The target is a peptidase M41 domain-containing protein from Acinetobacter.

Target sequence: MLNEDEQLLWHIAVHEAGHLLACAVFGKNLASDQSFIIEMNKNGLDINGIQTSGHVSLDLSQYEKQENFKEWLMINYLMGYRADLLINGTANETLFENDQKCWNKCAAENKMNSLEQNLTLFKQHTKISDDFIKLNQFFIKKMANLLIKKQTLVYKDVESLLNQIKFTSEFPLFTLS

Starting minibinder sequence: LNEDDLTPDERFFVRRFDKFLNGEDDDDDVLPFLEDDEKTGKRFARFSSSKPKNGQKLIPPPE

A model of the two together, with the target as the first chain:
Amino acid sequence: MLNEDEQLLWHIAVHEAGHLLACAVFGKNLASDQSFIIEMNKNGLDINGIQTSGHVSLDLSQYEKQENFKEWLMINYLMGYRADLLINGTANETLFENDQKCWNKCAAENKMNSLEQNLTLFKQHTKISDDFIKLNQFFIKKMANLLIKKQTLVYKDVESLLNQIKFTSEFPLFTLS
Amino acid sequence: LNEDDLTPDERFFVRRFDKFLNGEDDDDDVLPFLEDDEKTGKRFARFSSSKPKNGQKLIPPPE
Repeated sequence: MLNEDEQLLWHIAVHEAGHLLACAVFGKNLASDQSFIIEMNKNGLDINGIQTSGHVSLDLSQYEKQENFKEWLMINYLMGYRADLLINGTANETLFENDQKCWNKCAAENKMNSLEQNLTLFKQHTKISDDFIKLNQFFIKKMANLLIKKQTLVYKDVESLLNQIKFTSEFPLFTLS
Repeated sequence: LNEDDLTPDERFFVRRFDKFLNGEDDDDDVLPFLEDDEKTGKRFARFSSSKPKNGQKLIPPPE
């Protein structure tokens, strides 16, 4: 079927597509964000001196003070991992490492410091992420294929697929300008 | 908390969070998630995936 290199590319692409799916809440505001970009490279990308396999990057300045920001942020830390797991049946552990560290820090800031509290919160967030991913599996799969083919995507490349996303009722939303 | 009652992905999460609470996390390859751009003052975000160093580890492991 797929060799190990092709499997890794697919895990990376699906992971990044998960993060991109979460960004659909920003709608047409993404069109004016000159920093909005999706990239992958299985041989590595050097971002601020750190080797990564891929990323979704954007400007969050206009959203950071809104009521849903922290919840959306924590759920998006899980979106790459959950997309990888749900689409592939198994997730690449290393791709999730940075996101989990960020999720852990956010949980600690909210005084969720016990294993039981954090497991409860994790279950709540994964329910939300998983329902949203399951509704939009077509987006994940098409975006992952496109990302493998092109390696770098900007808003114009993803606009048509973003317009087809359907939102679940519990997924955090923002007020858009 | 009984690990035998957890799904494989929950068990993986709990073990990693337990390491975090005990101060055992390794931060060497962590990209900052939210950055202030010093030139513009904007909050830039990167949702990144770490590069595997050796082989792939999968959750759950393959059979």

All structures and binding outcomes here are predictions from a modelled interface, not measurements.

## Design 1: positions 43 and 47

Carrying Arg43→Gln and Phe47→Glu, the modelled complex appears less stable than that of the parent sequence, here the starting binder. The variant cannot be placed reliably, so its contacts are unknown. Both residues sit on the binder's second strand, where Arg43 forms a salt bridge with target Glu64 and Phe47 nestles among target His19, Leu58, Trp72, Leu73 and Tyr77. Burying a charge there is probably costly, though the lost salt bridge may also matter. Neither replacement is kept.

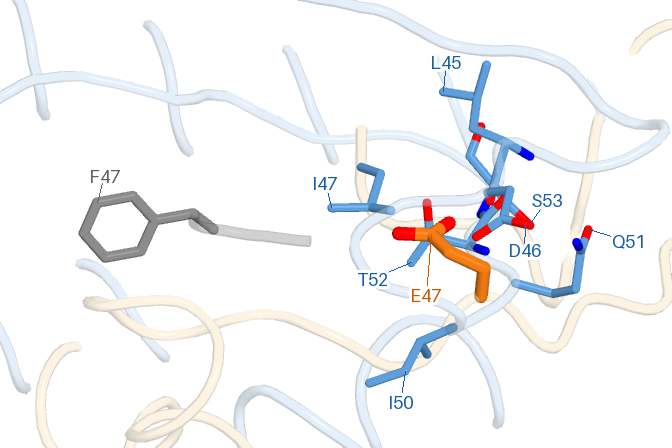
Phe47→Glu, laid onto the earlier pose near target Ile47, Ile50 and Thr52, with the old side chain gray, the new one orange and target residues blue. Throughout, dashed lines are the polar contacts of just the one model drawn; the text counts only contacts that most of the models share.

## Design 2: positions 17 and 48

If Phe17→Ala and Ser48→Ala are tested, they should come out ahead of the parent sequence. Helical Phe17 lies against target Asn104, Leu115 and Asn118, which alanine only grazes. On the strand, Ala48 keeps target Thr52 but loses His55. Binder Val14 and Leu21 gain contacts with target Leu115 and Ser114, so the helix may settle better without the ring. Both replacements carry forward.

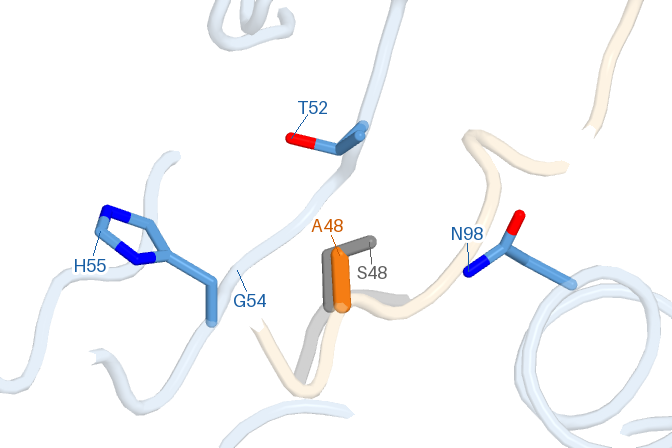
Ser48→Ala beside target Thr52, Gly54, His55 and Asn98.

## Design 3: positions 45, 50 and 59

For the binder carrying Ala45→Gly, Ser50→Pro and Ile59→Val, predicted association is favored over the parent sequence. Gly45 keeps its backbone pairing with target Leu58. Pro50 trades serine's hydrogen bonds for packing against target Thr94, Leu95 and Asn98, and may stiffen the strand's end. In the loop, Val59 retains the backbone bonds to target Thr90 and Ala91. All three join the parent sequence, with their separate effects unresolved.

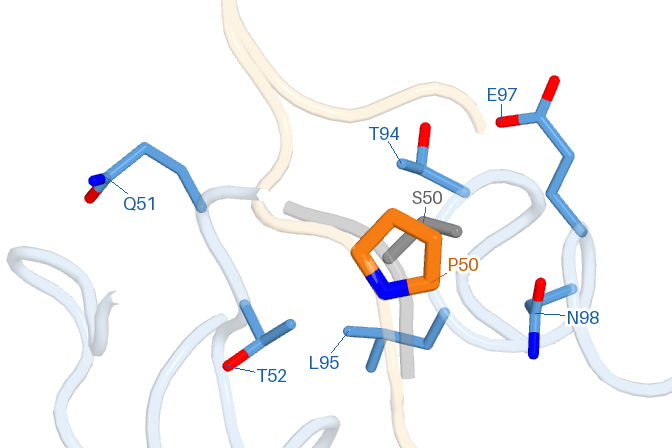
Ser50→Pro beside target Thr94, Leu95 and Asn98.

## Design 4: positions 10 and 13

With Glu10→Tyr and Phe13→Val, the binder is predicted to bind as strongly as the parent sequence. Helical Tyr10 reaches beyond target Leu119 to Phe122 and Lys123. Val13 keeps target Phe122 and picks up Tyr81, but loses Trp103. The new ring may compensate for the one removed. The parent sequence stands.

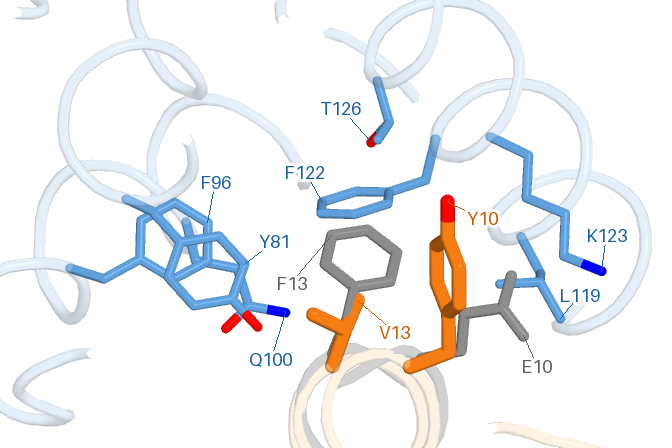
Phe13→Val and Glu10→Tyr near target Tyr81, Leu119, Phe122 and Lys123.

## Design 5: positions 20 and 33

Phe20→Tyr and Phe33→Tyr leave predicted binding flat against the parent sequence. Helical Tyr20 keeps target Asn104 and Lys105 but loses Ala108. In the loop, Tyr33 gives up target Leu73 and hydrogen-bonds to Asn98 and Asp99. Those bonds may only repay the cost of taking polar groups out of water. Neither replacement is retained.

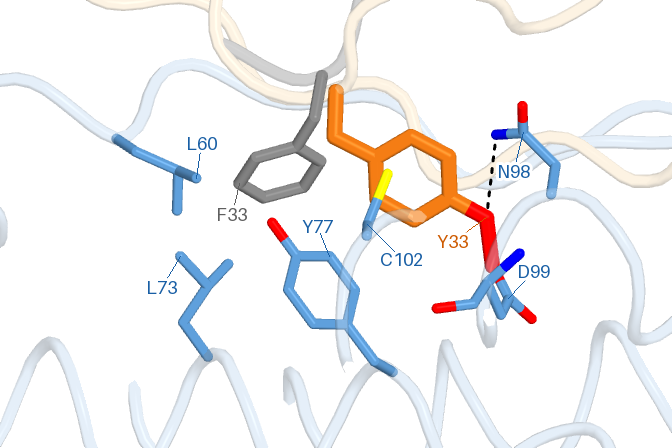
Phe33→Tyr among target Leu73, Tyr77, Asn98 and Asp99.

## Design 6: positions 12 and 44

Carrying Phe12→Val and Phe44→Ile, the modelled complex appears more stable than the parent sequence's. Val12 keeps only target Glu93, losing Tyr81 and Phe96, while Ile44 moves from target Ser35, Ser57 and Leu58 to Asp59. Nearby, binder Asp9 gains target Tyr81, and Phe13 gains Asn118 and Leu119. A smaller residue 12 may let the helix sit closer, and isoleucine generally suits strands. Both carry forward.

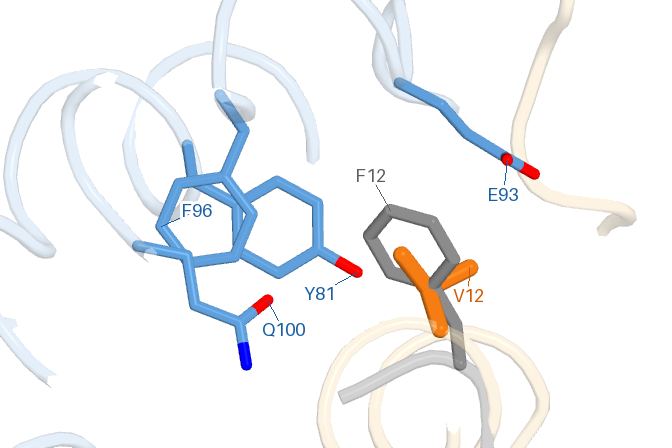
Phe12→Val near target Tyr81, Glu93 and Phe96.

## Design 7: positions 31 and 33

If tested, Leu31→Val with Phe33→Ser should outperform the parent sequence. In this loop, Val31 loses target Ile47 but keeps Ile50 and a backbone bond to Asn98. Ser33 gives up target Leu73, touches Cys102 and hydrogen-bonds to Tyr77. Since tyrosine's hydrogen bonds brought no gain in design 5, compactness may matter alongside polarity. Both enter the parent sequence.

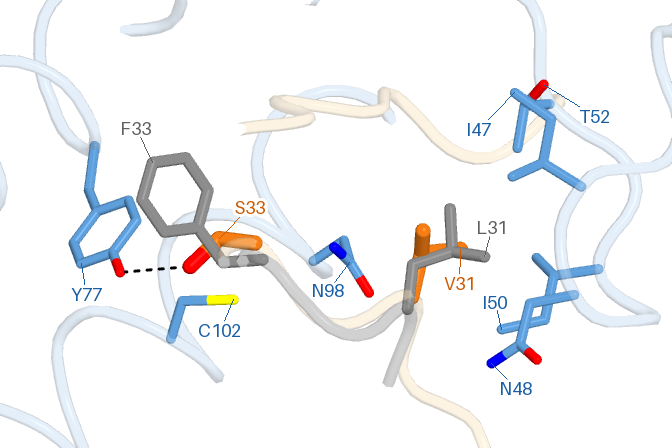
Leu31→Val and Phe33→Ser near target Ile50, Tyr77, Asn98 and Cys102.

## Design 8: positions 10, 32 and 56

With Glu10→Asp, Pro32→Ile and Gln56→Met, predicted association is disfavored relative to the parent sequence. Asp10 gains a salt bridge with target Lys123. Ile32 takes over the contacts with target Ile50 and Asn98 from binder Val31, suggesting a shifted loop. Met56 packs against target Gln7, Leu8 and His11 but lacks glutamine's hydrogen bonds to Glu4 and Asn92. Either the shift or the lost bonds could be responsible. All three are dropped.

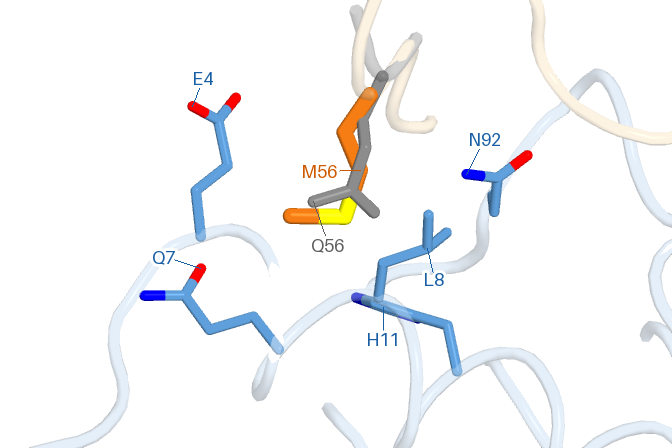
Gln56→Met near target Glu4, Leu8, His11 and Asn92.

## Design 9: positions 34 and 49

The binder with Leu34→Ile and Ser49→Ala is expected to match the parent sequence in strength. On the first strand, Ile34 keeps target Phe69 and Leu73 and adds Leu60. Ala49 loses the hydrogen bonds to target His15 and Glu16 but still pairs with the backbone of Ser53 and Gly54, so the hydroxyl seems dispensable. The parent sequence is unchanged.

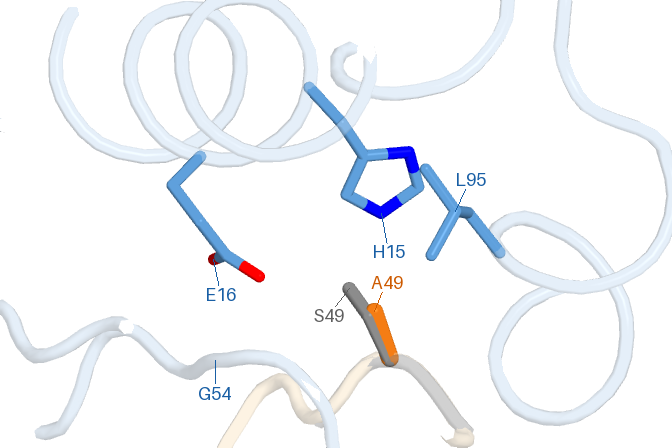
Ser49→Ala beside target His15, Glu16, Gly54 and Leu95.

## Design 10: positions 34 and 44

Leu34→Ile and Ile44→Met give predicted binding level with the parent sequence. This time Ile34 touches only target Leu73, while Met44 reaches past Asp59 to Ser35 and Leu58. Both strand positions seem to tolerate similar nonpolar side chains. Neither replacement is adopted.

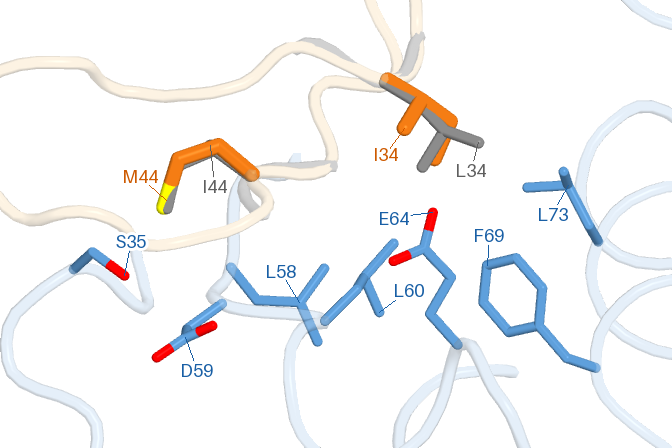
Leu34→Ile and Ile44→Met near target Ser35, Leu58, Asp59 and Leu73.

## Design 11: positions 13, 16 and 43

Carrying Phe13→Ile, Arg16→Met and Arg43→Gln, the modelled complex appears far less stable than the parent sequence's. Ile13 loses target Trp103, Asn118 and Leu119. Met16 loses arginine's hydrogen bond to the target's Glu93 backbone, and Gln43 reduces the salt bridge with target Glu64 to a hydrogen bond. The losses may add up, as no new ring offsets the smaller residue 13. None is kept.

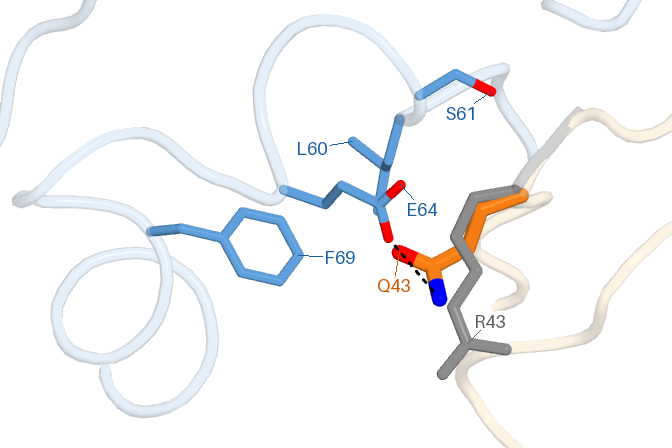
Arg43→Gln beside target Leu60, Ser61 and Glu64.

## Design 12: positions 44 and 61

If Ile44→Met and Pro61→Ala are tested, they should finish even with the parent sequence. Met44 adds target Leu58. Unlike the loosely held proline, Ala61 touches target Leu85 and pairs with the Gly89 backbone. Binder Val59, however, loses target Leu85 and its bond to Thr90, so the tail seems merely to exchange contacts. The parent sequence stays.

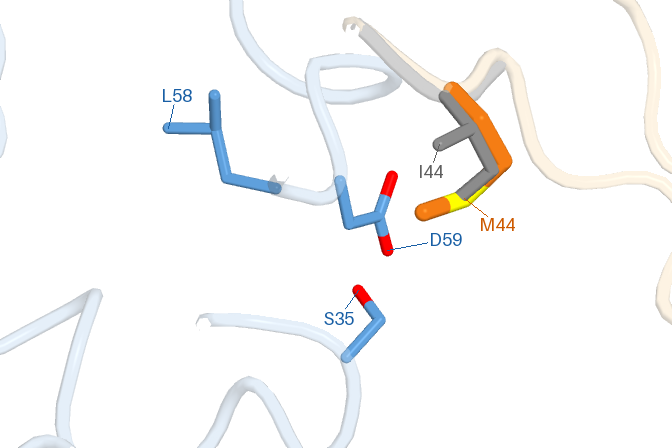
Ile44→Met beside target Ser35, Leu58 and Asp59.

## Design 13: positions 13 and 34

For the binder carrying Phe13→Thr and Leu34→Ala, predicted association is strongly disfavored relative to the parent sequence. Thr13 keeps target Phe122 and the backbone bond to Gln100, but not Trp103, Asn118 or Leu119. Ala34 falls short of target Phe69 and Leu73. Two hydrophobic patches are probably left underfilled, and both replacements are discarded.

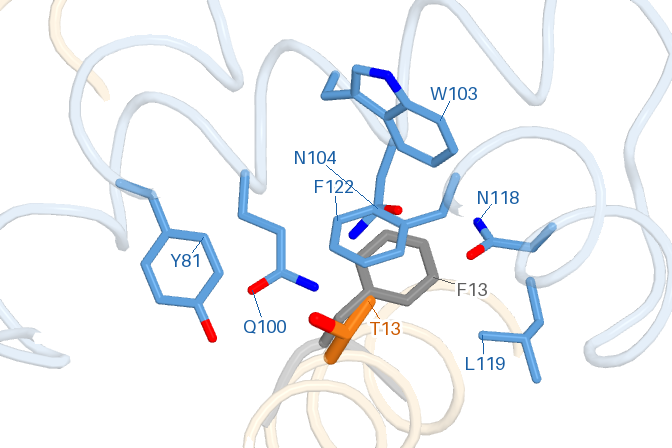
Phe13→Thr among target Gln100, Trp103, Leu119 and Phe122.

## Design 14: positions 49 and 59

With Ser49→Tyr and Val59→Ile, the binder is predicted to bind much more weakly than the parent sequence. Tyr49 presses against target Ile12 and His15 and loses serine's hydrogen bond to His15. Ile59 loses valine's packing and its backbone bonds to target Thr90 and Ala91. Isoleucine made those bonds in earlier designs, and alanine was tolerated at 49, so crowding by tyrosine is the likelier cause. Neither carries forward.

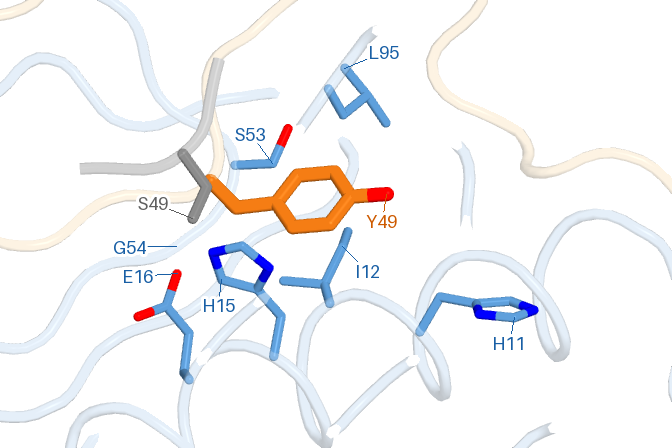
Ser49→Tyr among target Ile12, His15, Glu16 and Leu95.

## Design 15: positions 52, 58 and 60

Pro52→His, Leu58→Ala and Pro60→Leu bring predicted binding down from the parent sequence. His52 loses proline's fit against target Thr94 and Leu95, and Ala58 keeps Asn92 but loses His11 and Thr90. Residue 60 hardly meets the target either way. Reduced packing and a floppier loop could both contribute. All three are set aside.

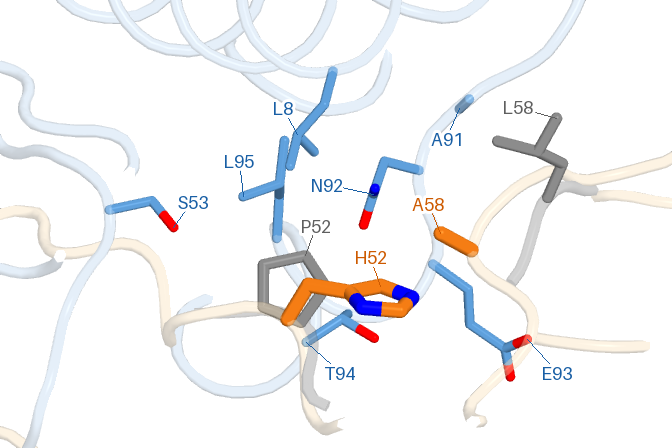
Pro52→His and Leu58→Ala near target Asn92, Thr94 and Leu95.

## Design 16: positions 48 and 59

Carrying Ala48→Thr and Val59→Tyr, the modelled complex appears less stable than the parent sequence's. Thr48 touches target His55 and hydrogen-bonds to Asn98, where alanine makes little contact. Tyr59 preserves the backbone bonds but swaps valine's packing on target Tyr81, Leu85 and Ala91 for Glu93. The ring may be too large for that nonpolar spot. Neither is retained.

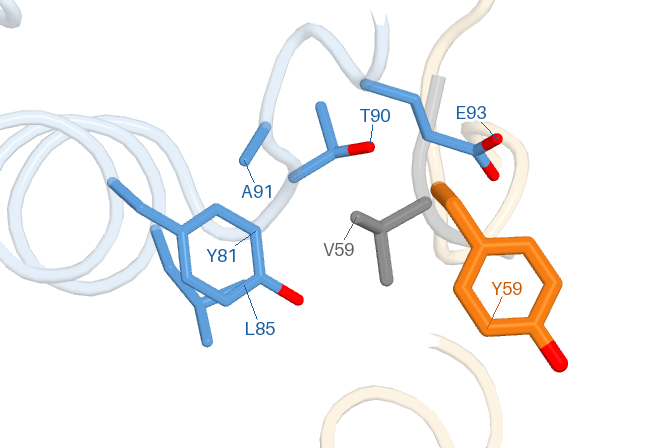
Val59→Tyr near target Tyr81, Leu85, Ala91 and Glu93.

## Design 17: positions 9 and 29

If tested, Asp9→Arg with Asp29→Glu should fall far behind the parent sequence. Helical Asp9 forms a salt bridge with target Arg82 and touches Leu85. Arg9 loses both and pairs with target Glu93, while binder Val12 and Arg16 lose their contacts with that residue. Loop residue 29 remains peripheral, so the charge reversal is the probable cause. Both are dropped.

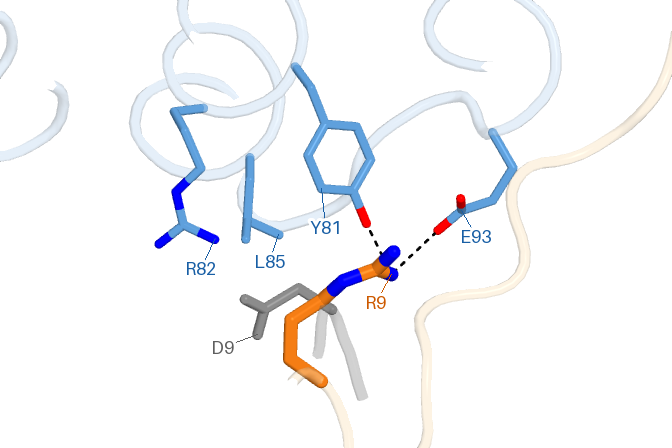
Asp9→Arg near target Tyr81, Arg82, Leu85 and Glu93.

## Design 18: positions 20 and 27

For the binder carrying Phe20→Ile and Asp27→Leu, predicted association is on par with the parent sequence. Ile20 keeps target Asn104 and trades Lys105 and Ala108 for Lys101, which Leu27 in the loop now also touches. This largely polar surface seems not to require a ring. The parent sequence stands.

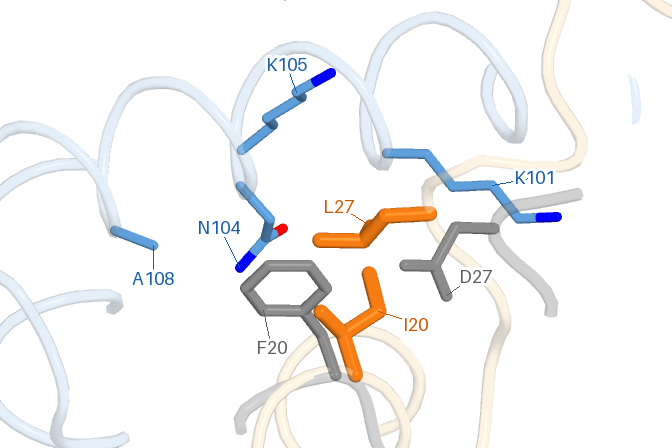
Phe20→Ile and Asp27→Leu near target Lys101, Asn104, Lys105 and Ala108.

## Design 19: positions 16 and 18

With Arg16→Gln and Asp18→Ala, the binder is expected to hold as strongly as the parent sequence. Gln16 hydrogen-bonds to the backbone of target Glu97 instead of Glu93, and Ala18 touches target Leu115 as aspartate does. Neither helix charge appears essential, and neither replacement is adopted.

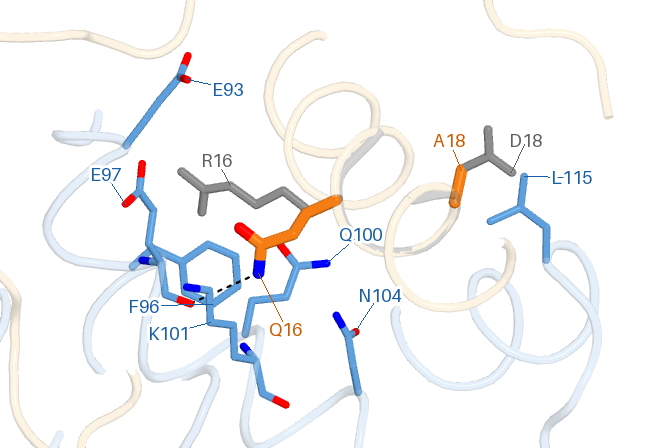
Arg16→Gln and Asp18→Ala near target Glu93, Glu97, Gln100 and Leu115.

## What the predictions favor

Design 7 is the best overall, with a confidently modelled interface and far stronger predicted binding than the starting binder. It carries Phe12→Val, Phe17→Ala, Leu31→Val, Phe33→Ser, Phe44→Ile, Ala45→Gly, Ser48→Ala, Ser50→Pro and Ile59→Val.

Final sequence: LNEDDLTPDERVFVRRADKFLNGEDDDDDVVPSLEDDEKTGKRIGRFASPKPKNGQKLVPPPE

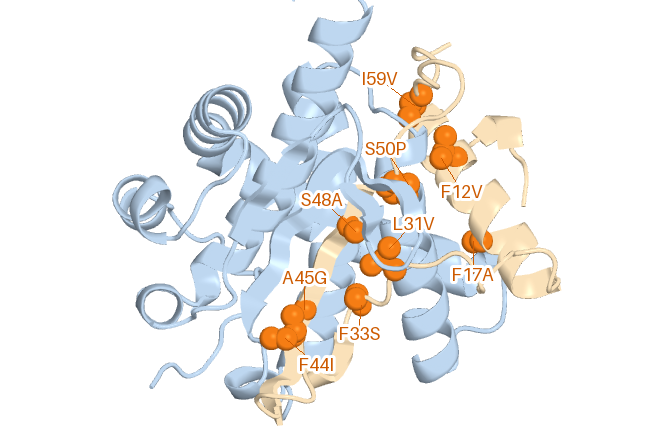
The final complex, with the target pale blue, the binder pale orange and side chains that differ from the start as orange spheres.

Every design combines replacements, so preferences at single positions are inferences. On the binder's helix, the predictions favor an acid at 9 facing target Arg82, and a large hydrophobic residue at 13 against target Trp103, Leu119 and Phe122. Smaller side chains suit 12 and 17.

On the strands, they favor leucine or isoleucine at 34, arginine at 43 for target Glu64, phenylalanine at 47 in the pocket by target Trp72 and Tyr77, and a small residue at 49, with backbone pairing to the target preserved. Toward the tail, they favor prolines at 50 and 52, glutamine at 56, leucine at 58 and valine at 59. Compact residues suit loop positions 31 and 33, while 18, 20 and 44 accept some variety.

The changes to avoid are a positive charge at 9, a buried charge at 47, large rings at 49 or 59, and shrinking 13 or 34 without compensating packing.